# Side-chain swaps in a nanobody against a ribonuclease P protein

A lone tryptophan sits near the end of the target's chain, its broad ring set among charged residues. The target is the protein component of ribonuclease P from Armatimonadota, and the binder is a nanobody. All structures and binding effects here are computed, so however plausible they seem, none has been measured.

Target sequence: MKTGLTRARFEEVFSTGKRVQAKFCRLMALPGEGRVGFAVSRKVGSIARRNRVRRRLAAAVRECAEPPDRELDIVVGARPEAADADFFEIVADLKQALTKMRERWESE

Starting nanobody: QVQLVESGGGLVQPGRSLRLSCAASGYTLSRYRTAWYRQAPGKQRELVASIFSSGIKTYADSVKGRFTISRDNGKNTVYLQMNSLKPEDTAVYYCNVGFRKYWGQGTQVTVSS

Structure prediction before any mutation:
């Protein structure tokens, strides 16, 4: 997955994409060029805490995203519970969520 | 059981066109996303184009404006129209359904003077 969603594309994916809810994250996705963006709720806390969560989500995506995910533009939203979650639990949660997202886009 | 059969590959000169076909049995392509991938010797398999059940199409940057993916629901077939072919398009082209789950045998495309 690549970074660099434009602001307009981020908003389009966020508002109109198919959605998957998970324990620590939520996904929104549309068919696209394999770009990823992050949405971290203000409820997570300070700017510093939100930036840390964003970096951990980015690392988790690098750990578990697969080649078919590159057919989608994805926004990864952090739920408040992600702020203090174990990294490998975030990775497992995201891996399952990406699998469900591929299933949502596999068929009508 | 699902079968995907690619056809339409061949040897062509640069600047020419080819149309690849992916015919499916045991599977209704209009209800599913279908993609074309390609793999050149010594390189990783790469996405070329996708068509989703809704009809939304996506393309790799390297083929935008030259390649067109399409679907004929009556024939249960997905096509890749490849125009303005370049030597760097030389590869085995694979049809894929089910996000890497079902693959055809591949069809060779060679673009050479």
């Amino acid at each position: 997955m690549k970074t660099g969603l434009t602001r307009a594309r981020f908003e389009e994916v966020f508002s109109t994409g198919k959605r998957v809810q998970a324990k620590f994250c939520r996904l929104m996705a549309l068919p696209g060029e394999g770009r990823v963006g992050f949405a971290v709720s203000r409820k997570v806390g300070s700017i510093a805490r939100r930036n840390r969560v964003r970096r951990r989500l980015a690392a988790a995506v690098r750990e578990c995203a697969e080649p078919p995910d590159r057919e989608l533009d994805i926004v990864v939203g952090a739920r408040p519970e992600a702020a203090d979650a174990d990294f490998f639990e975030i990775v497992a949660d995201l891996k399952q969520a990406l699998t469900k997202m591929r299933e949502r886009w596999e068929s009508e | 059981q699902v079968q995907l059969v690619e056809s339409g590959g061949g040897l062509v000169q640069p600047g020419r066109s080819l149309r690849l076909s992916c015919a499916a049995s045991g599977y209704t392509l209009s209800r599913y996303r279908t993609a074309w991938y390609r793999q050149a010797p010594g390189k990783q398999r790469e996405l070329v184009a996708s068509i989703f059940s809704s009809g939304i199409k996506t393309y790799a940057d390297s083929v935008k404006g030259r390649f067109t993916i399409s679907r004929d629901n009556g024939k249960n077939t997905v096509y890749l129209q490849m125009n303005s072919l370049k030597p760097e398009d030389t590869a085995v082209y694979y049809c894929n359904v089910g996000f890497r789950k079902y693959w055809g045998q591949g069809t060779q495309v060679t673009v050479s003077s």

The tryptophan is the target's W105. The site also takes in helical P68, E71, R102 and E106, strand residue P31, and loop residues G32, E33, S107 and E108. Nanobody numbering is sequential and follows no antibody scheme.

Every swap is in the nanobody. Each variant is built on and compared with the incumbent, the best design so far, and its swaps carry forward only if it takes over.

## R to Y at position 31

In CDR1, R31 makes a salt bridge and a backbone hydrogen bond with the target's E108. What does changing R to Y do?

Result: The variant is expected to be a much weaker binder, and its placement on the target is uncertain. Tyrosine is neutral, so removing a positive charge beside the target's acidic tail may be part of the cost.

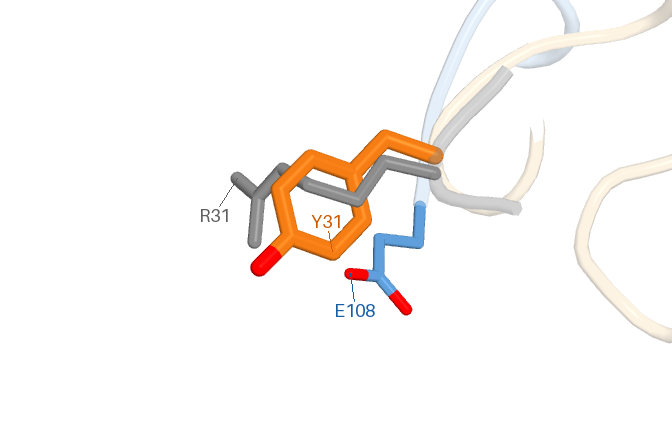
R to Y at position 31 near target E108, overlaid on the earlier pose, with the old side chain gray, the new one orange and target residues blue. Only one of the repeated predictions is pictured each time, with dashes for its possible hydrogen bonds; the text goes by what most predictions agree on, which may be fewer bonds.

## S to R at position 50

S50 in CDR2 hydrogen-bonds to the target's E71. How does R fare in its place?

Result: A far weaker binder is expected, with no reliable pose. Arginine complements glutamate in charge, but it is probably too long for a spot where serine already reaches.

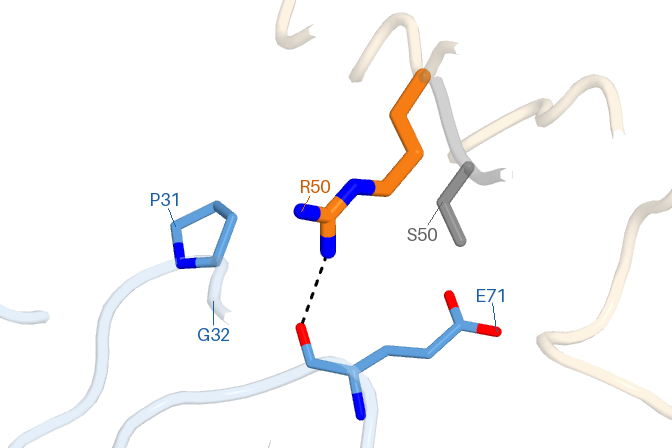
S to R at position 50, with target P31, G32 and E71.

## S to N at position 54

S54 in CDR2 has no lasting contact with the target. What follows from swapping S for N?

Result: This variant is expected to be a much stronger binder and becomes the incumbent. N54 only grazes the target's W105, but the nanobody's R33 and K101 now pack against target E106, with K101 adding a salt bridge. The benefit may be indirect, perhaps through the shape of CDR2.

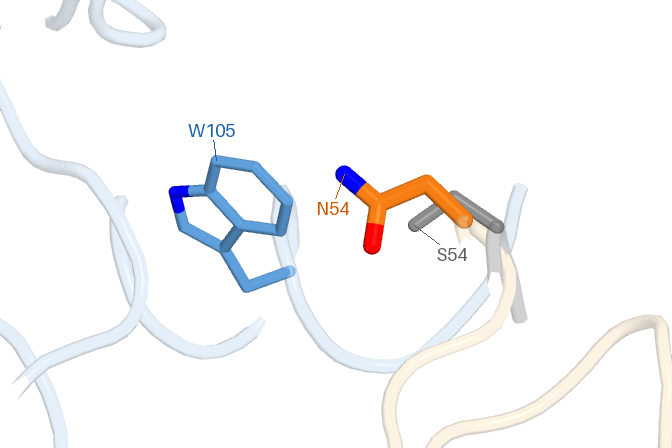
S to N at position 54, with target W105.

## S to H at position 50 and F to E at position 52

S50 bonds to the target's E71, while F52, also in CDR2, lies against target P31, E71, L72 and W105. What if they become H and E?

Result: Together the swaps are expected to give a much weaker binder, which the model cannot place with confidence. Histidine may crowd position 50, and glutamate brings a negative charge near E71, but their effects cannot be separated.

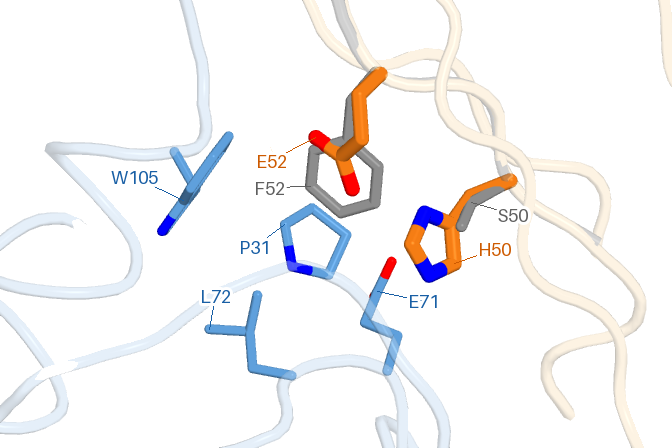
S to H at position 50 and F to E at position 52, overlaid on the earlier pose, with target P31, E71, L72 and W105.

## T to V at position 58

T58 in CDR2 rests on the target's P31, G32 and E71. Does it matter if V replaces it?

Result: The expectation is a stronger binder, and the variant takes over. V58 keeps the same neighbors. Elsewhere, F99 gains a backbone hydrogen bond to target E106, and F52 leaves E71. Valine has a methyl where threonine has a hydroxyl, which probably suits the nonpolar proline ring better.

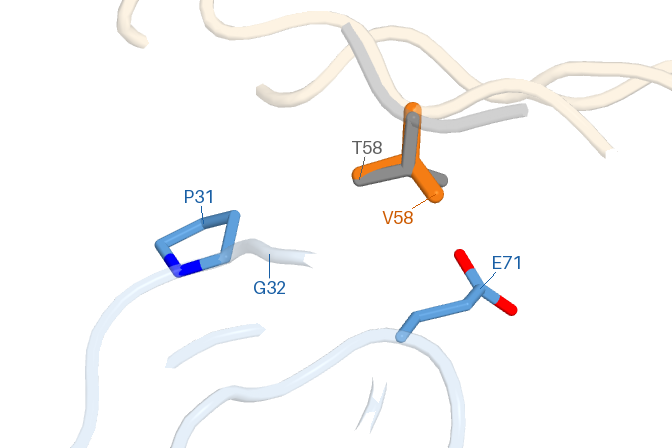
T to V at position 58, with target P31, G32 and E71.

## V to W at position 58

V58 sits against the target's P31, G32 and E71. How does the larger W compare?

Result: It is expected to make a far weaker binder, and no convincing pose emerges. The rigid double ring likely needs more room than this patch offers.

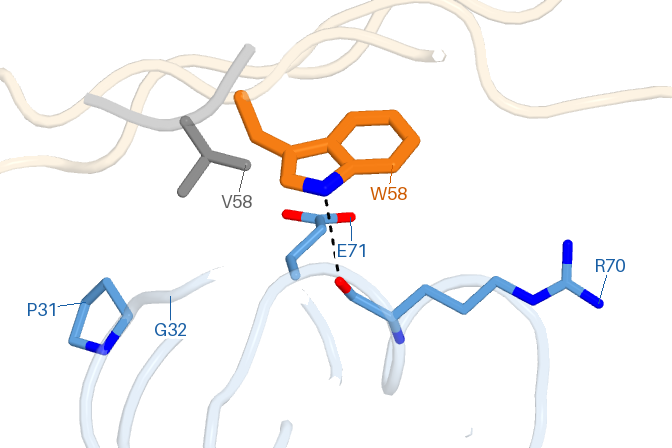
V to W at position 58, with target P31, G32, R70 and E71.

## S to A at position 50

The nanobody's S50 still hydrogen-bonds to target E71. What happens with A, which lacks the hydroxyl?

Result: The variant is expected to be a weaker binder. A50 merely brushes E71, and F99 loses its backbone bond to E106. New packing by R33 and F52 on E71, and by S53 on E108, apparently fails to compensate. This suggests that the hydroxyl contributes, beyond serine simply being small.

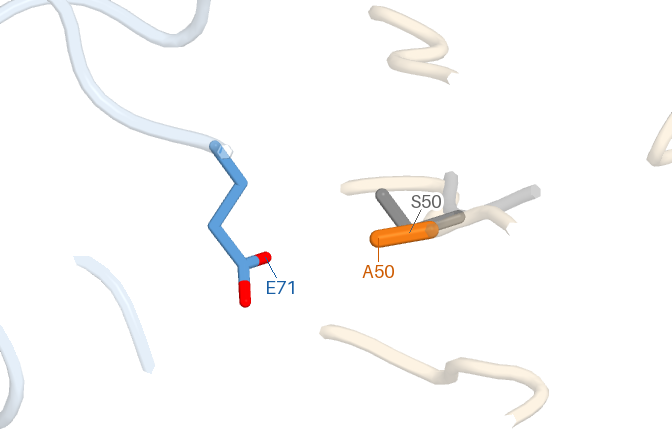
S to A at position 50, with target E71.

## T to V at position 34 and V to L at position 58

T34 in CDR1 makes no steady target contact, while V58 touches the target's P31, G32 and E71. What comes of V at 34 with L at 58?

Result: Expected binding is about the same, so the incumbent stays. V34 remains out of contact, L58 covers the same patch, and F99's backbone bond to E106 disappears. Leucine appears to fit, though the swaps could be offsetting each other.

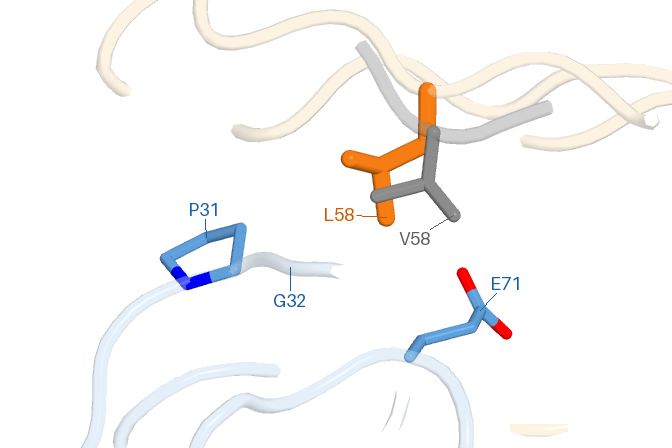
V to L at position 58, with target P31, G32 and E71.

## F to K at position 52 and F to N at position 99

F52 meets the target's P31 and W105. F99 in CDR3 lies against target P68, R102, W105 and E106, and bonds to E106 through its backbone. What if they become K and N, respectively?

Result: A much weaker binder is expected, without a trustworthy pose. Both rings that touch W105 give way to polar side chains, which probably costs nonpolar packing. How much each swap matters is unknown.

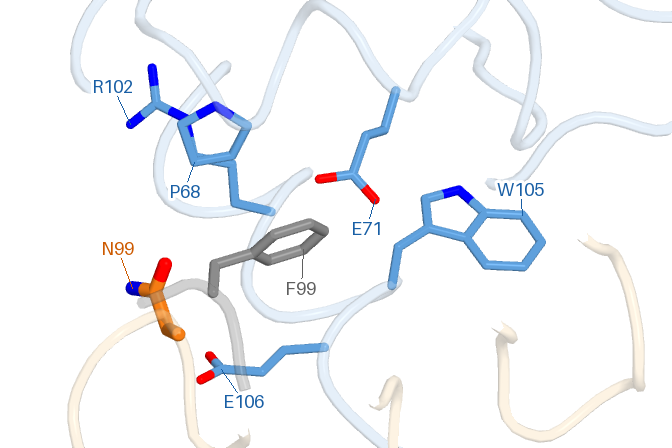
F to N at position 99, overlaid on the earlier pose, with target P68, E71, R102, W105 and E106.

## F to H at position 52 and G to R at position 98

F52 contacts the target's P31 and W105, and G98 in CDR3 lightly touches target E106. How do H at 52 and R at 98 perform together?

Result: The pair is expected to make a far weaker binder, with its position unresolved. Histidine is more polar than phenylalanine, and arginine demands space that glycine does not. Either could be responsible.

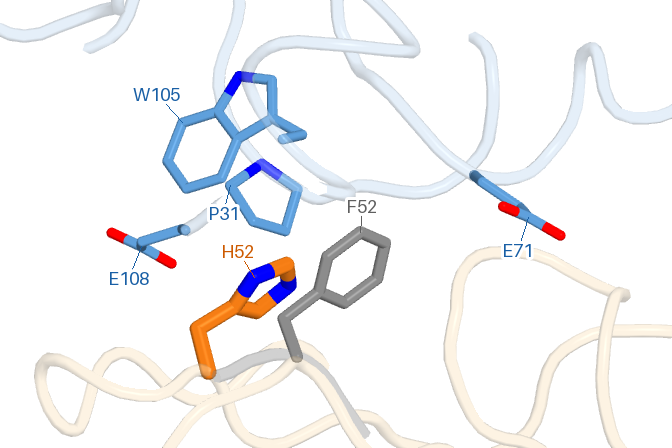
F to H at position 52, with target P31, E71, W105 and E108.

## S to A at position 53 and V to L at position 58

S53 in CDR2 skims the target's S107 and E108, and V58 rests on target P31, G32 and E71. What is the effect of A at 53 with L at 58?

Result: This combination is expected to be a stronger binder, and both swaps enter the incumbent. A53 packs against E108, while L58 retains valine's partners. Closer packing at the target's tail may help, but neither swap is tested alone, so the credit belongs to the pair.

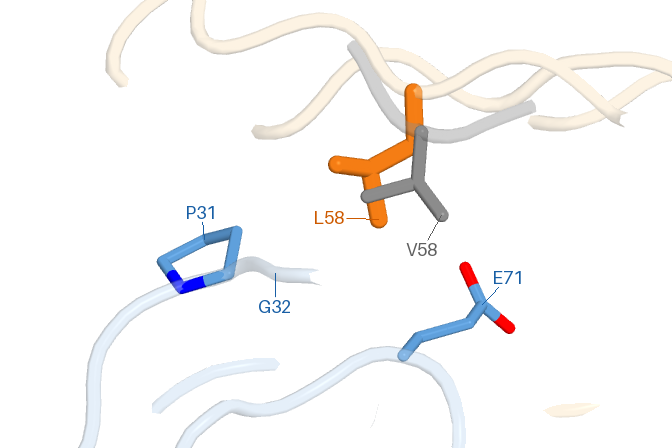
V to L at position 58, with target P31, G32 and E71.

## N to F at position 54

N54 sits at the edge of the target's W105, just touching it. What does F do here?

Result: The variant is expected to be a much weaker binder and has no dependable pose. An aromatic ring could in principle stack on tryptophan, but this loop position may favor a compact polar residue.

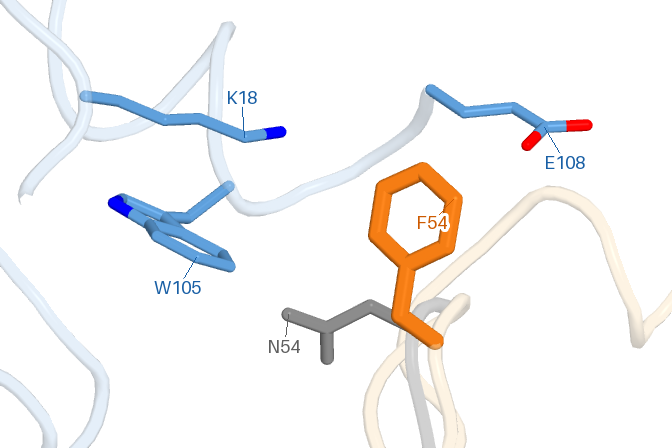
N to F at position 54, overlaid on the earlier pose, with target K18, W105 and E108.

## R to Y at position 31

In the present incumbent, R31 holds the target's E108 by a backbone hydrogen bond, without the earlier salt bridge. How does Y fare in this setting?

Result: Again, a far weaker binder is expected. Y31 preserves the backbone bond, but R33's packing on target E106 and F99's bond to it are lost. A broken salt bridge cannot explain both tyrosine variants, so arginine may help through longer-range attraction or by shaping CDR1.

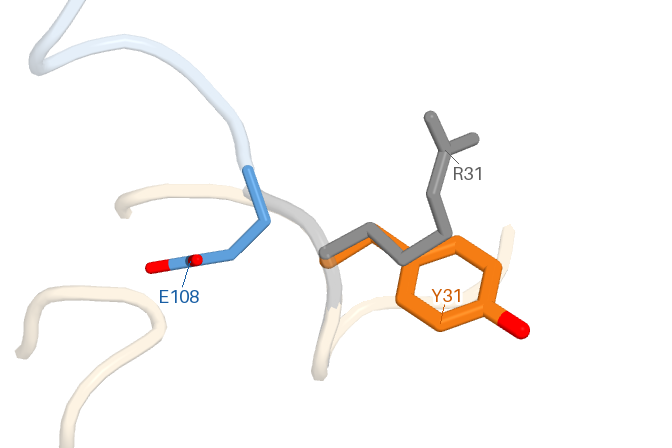
R to Y at position 31, with target E108.

## L to D at position 58

L58 covers the target's P31, G32 and E71. What changes with D?

Result: Aspartate is expected to make a much weaker binder, whose docking is uncertain. It likely trades nonpolar contact with P31 for repulsion from E71.

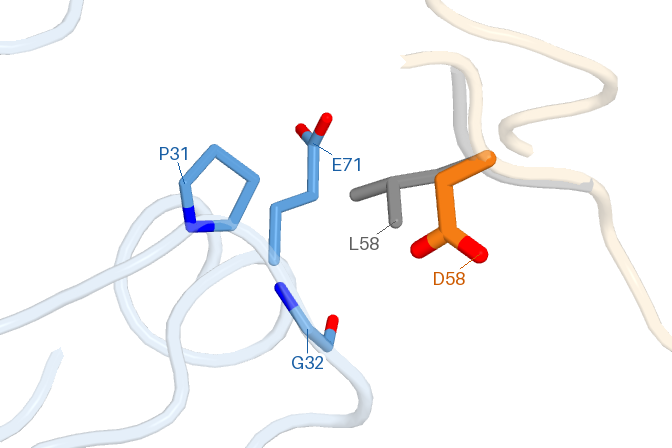
L to D at position 58, overlaid on the earlier pose, with target P31, G32 and E71.

## Y to L at position 32 and R to W at position 33

In CDR1, Y32 leans on the target's S107. R33 forms a salt bridge with target E71 and meets E106 through packing and a backbone hydrogen bond. What if they become L and W, respectively?

Result: The expected outcome is a far weaker binder with no settled pose. Losing the positive charge between two glutamates is a plausible cause, although the swap at 32 may contribute too.

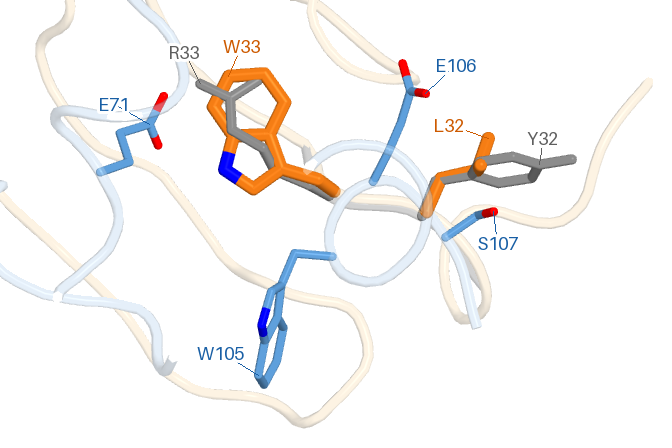
Y to L at position 32 and R to W at position 33, overlaid on the earlier pose, with target E71, W105, E106 and S107.

## L to F at position 58

L58 packs against the target's P31, G32 and E71. How does the aromatic F compare?

Result: It is expected to yield a much weaker binder. F58 touches P31 and G32 but not E71, which now hydrogen-bonds to the nanobody's Y37 instead of S50. I56 shifts from target P31 to W105, and R31 loses its backbone bond to E108. The ring seems to push the interface out of register.

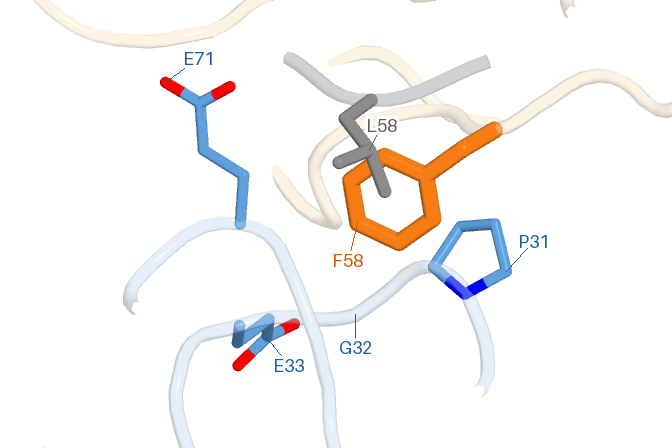
L to F at position 58, with target P31, G32, E33 and E71.

## N to M at position 54

N54 has only a glancing contact with the target's W105. What does the flexible M bring?

Result: This variant is expected to be a far weaker binder. M54 does pack on W105, while F99 loses its backbone bond to E106. These contacts do not explain so large a drop. As with phenylalanine, a larger nonpolar residue may disturb a loop shape that asparagine supports.

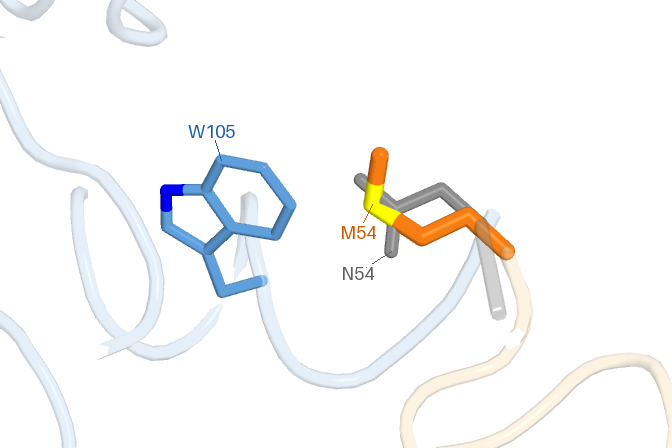
N to M at position 54, with target W105.

## F to W at position 52

F52 lies against the target's P31 and W105. What happens when W takes its place?

Result: A much weaker binder is expected, and the model finds no firm pose. The side chain remains aromatic, so its extra bulk is the likely problem.

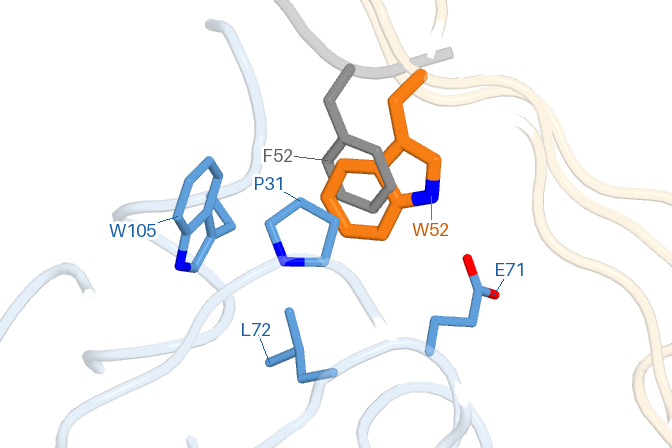
F to W at position 52, with target P31, E71, L72 and W105.

## The final design

The best design differs from the start by S to A at position 53, S to N at position 54 and T to L at position 58. It is expected to be a much stronger binder than the starting nanobody, and its interface is predicted with confidence.

Final sequence: QVQLVESGGGLVQPGRSLRLSCAASGYTLSRYRTAWYRQAPGKQRELVASIFANGIKLYADSVKGRFTISRDNGKNTVYLQMNSLKPEDTAVYYCNVGFRKYWGQGTQVTVSS

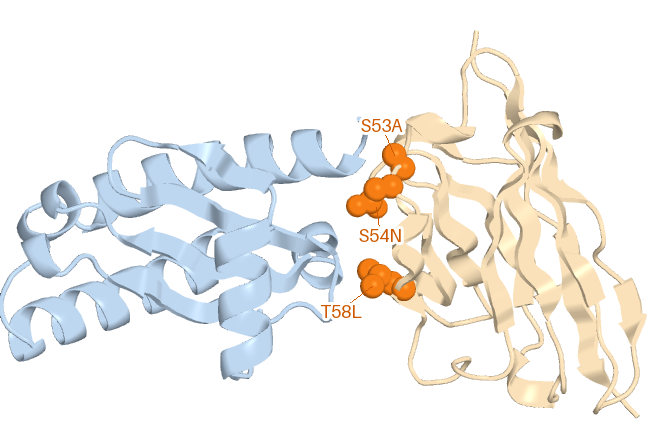
The whole final complex, with the target pale blue, the nanobody pale orange and the changed side chains as orange spheres.

## What does this target want from a binder?

The predictions favor positive and hydrogen-bonding partners for the target's glutamates. The nanobody's R33 pairs with E71, K101 with E106 and K64 with E33, though K101 and K64 are never swapped. Arginine is preferred to tyrosine at 31, and serine's small hydroxyl suits position 50. Backbone bonds from R31, R33 and F99 hold the target's tail.

The modelled nonpolar contacts call for moderate size. F52 and F99 pack on the target's W105, while F52, I56 and L58 cover P31. Position 58 takes valine or leucine, the latter favored together with alanine at 53. At 54, asparagine does best despite its scant contact.

The predictions argue against aromatic rings or a negative charge at 58, arginine at 50, tryptophan at 52, and large nonpolar residues at 54. Every variant that replaces F52, F99 or R33 also fares far worse, although most of those carry a second swap.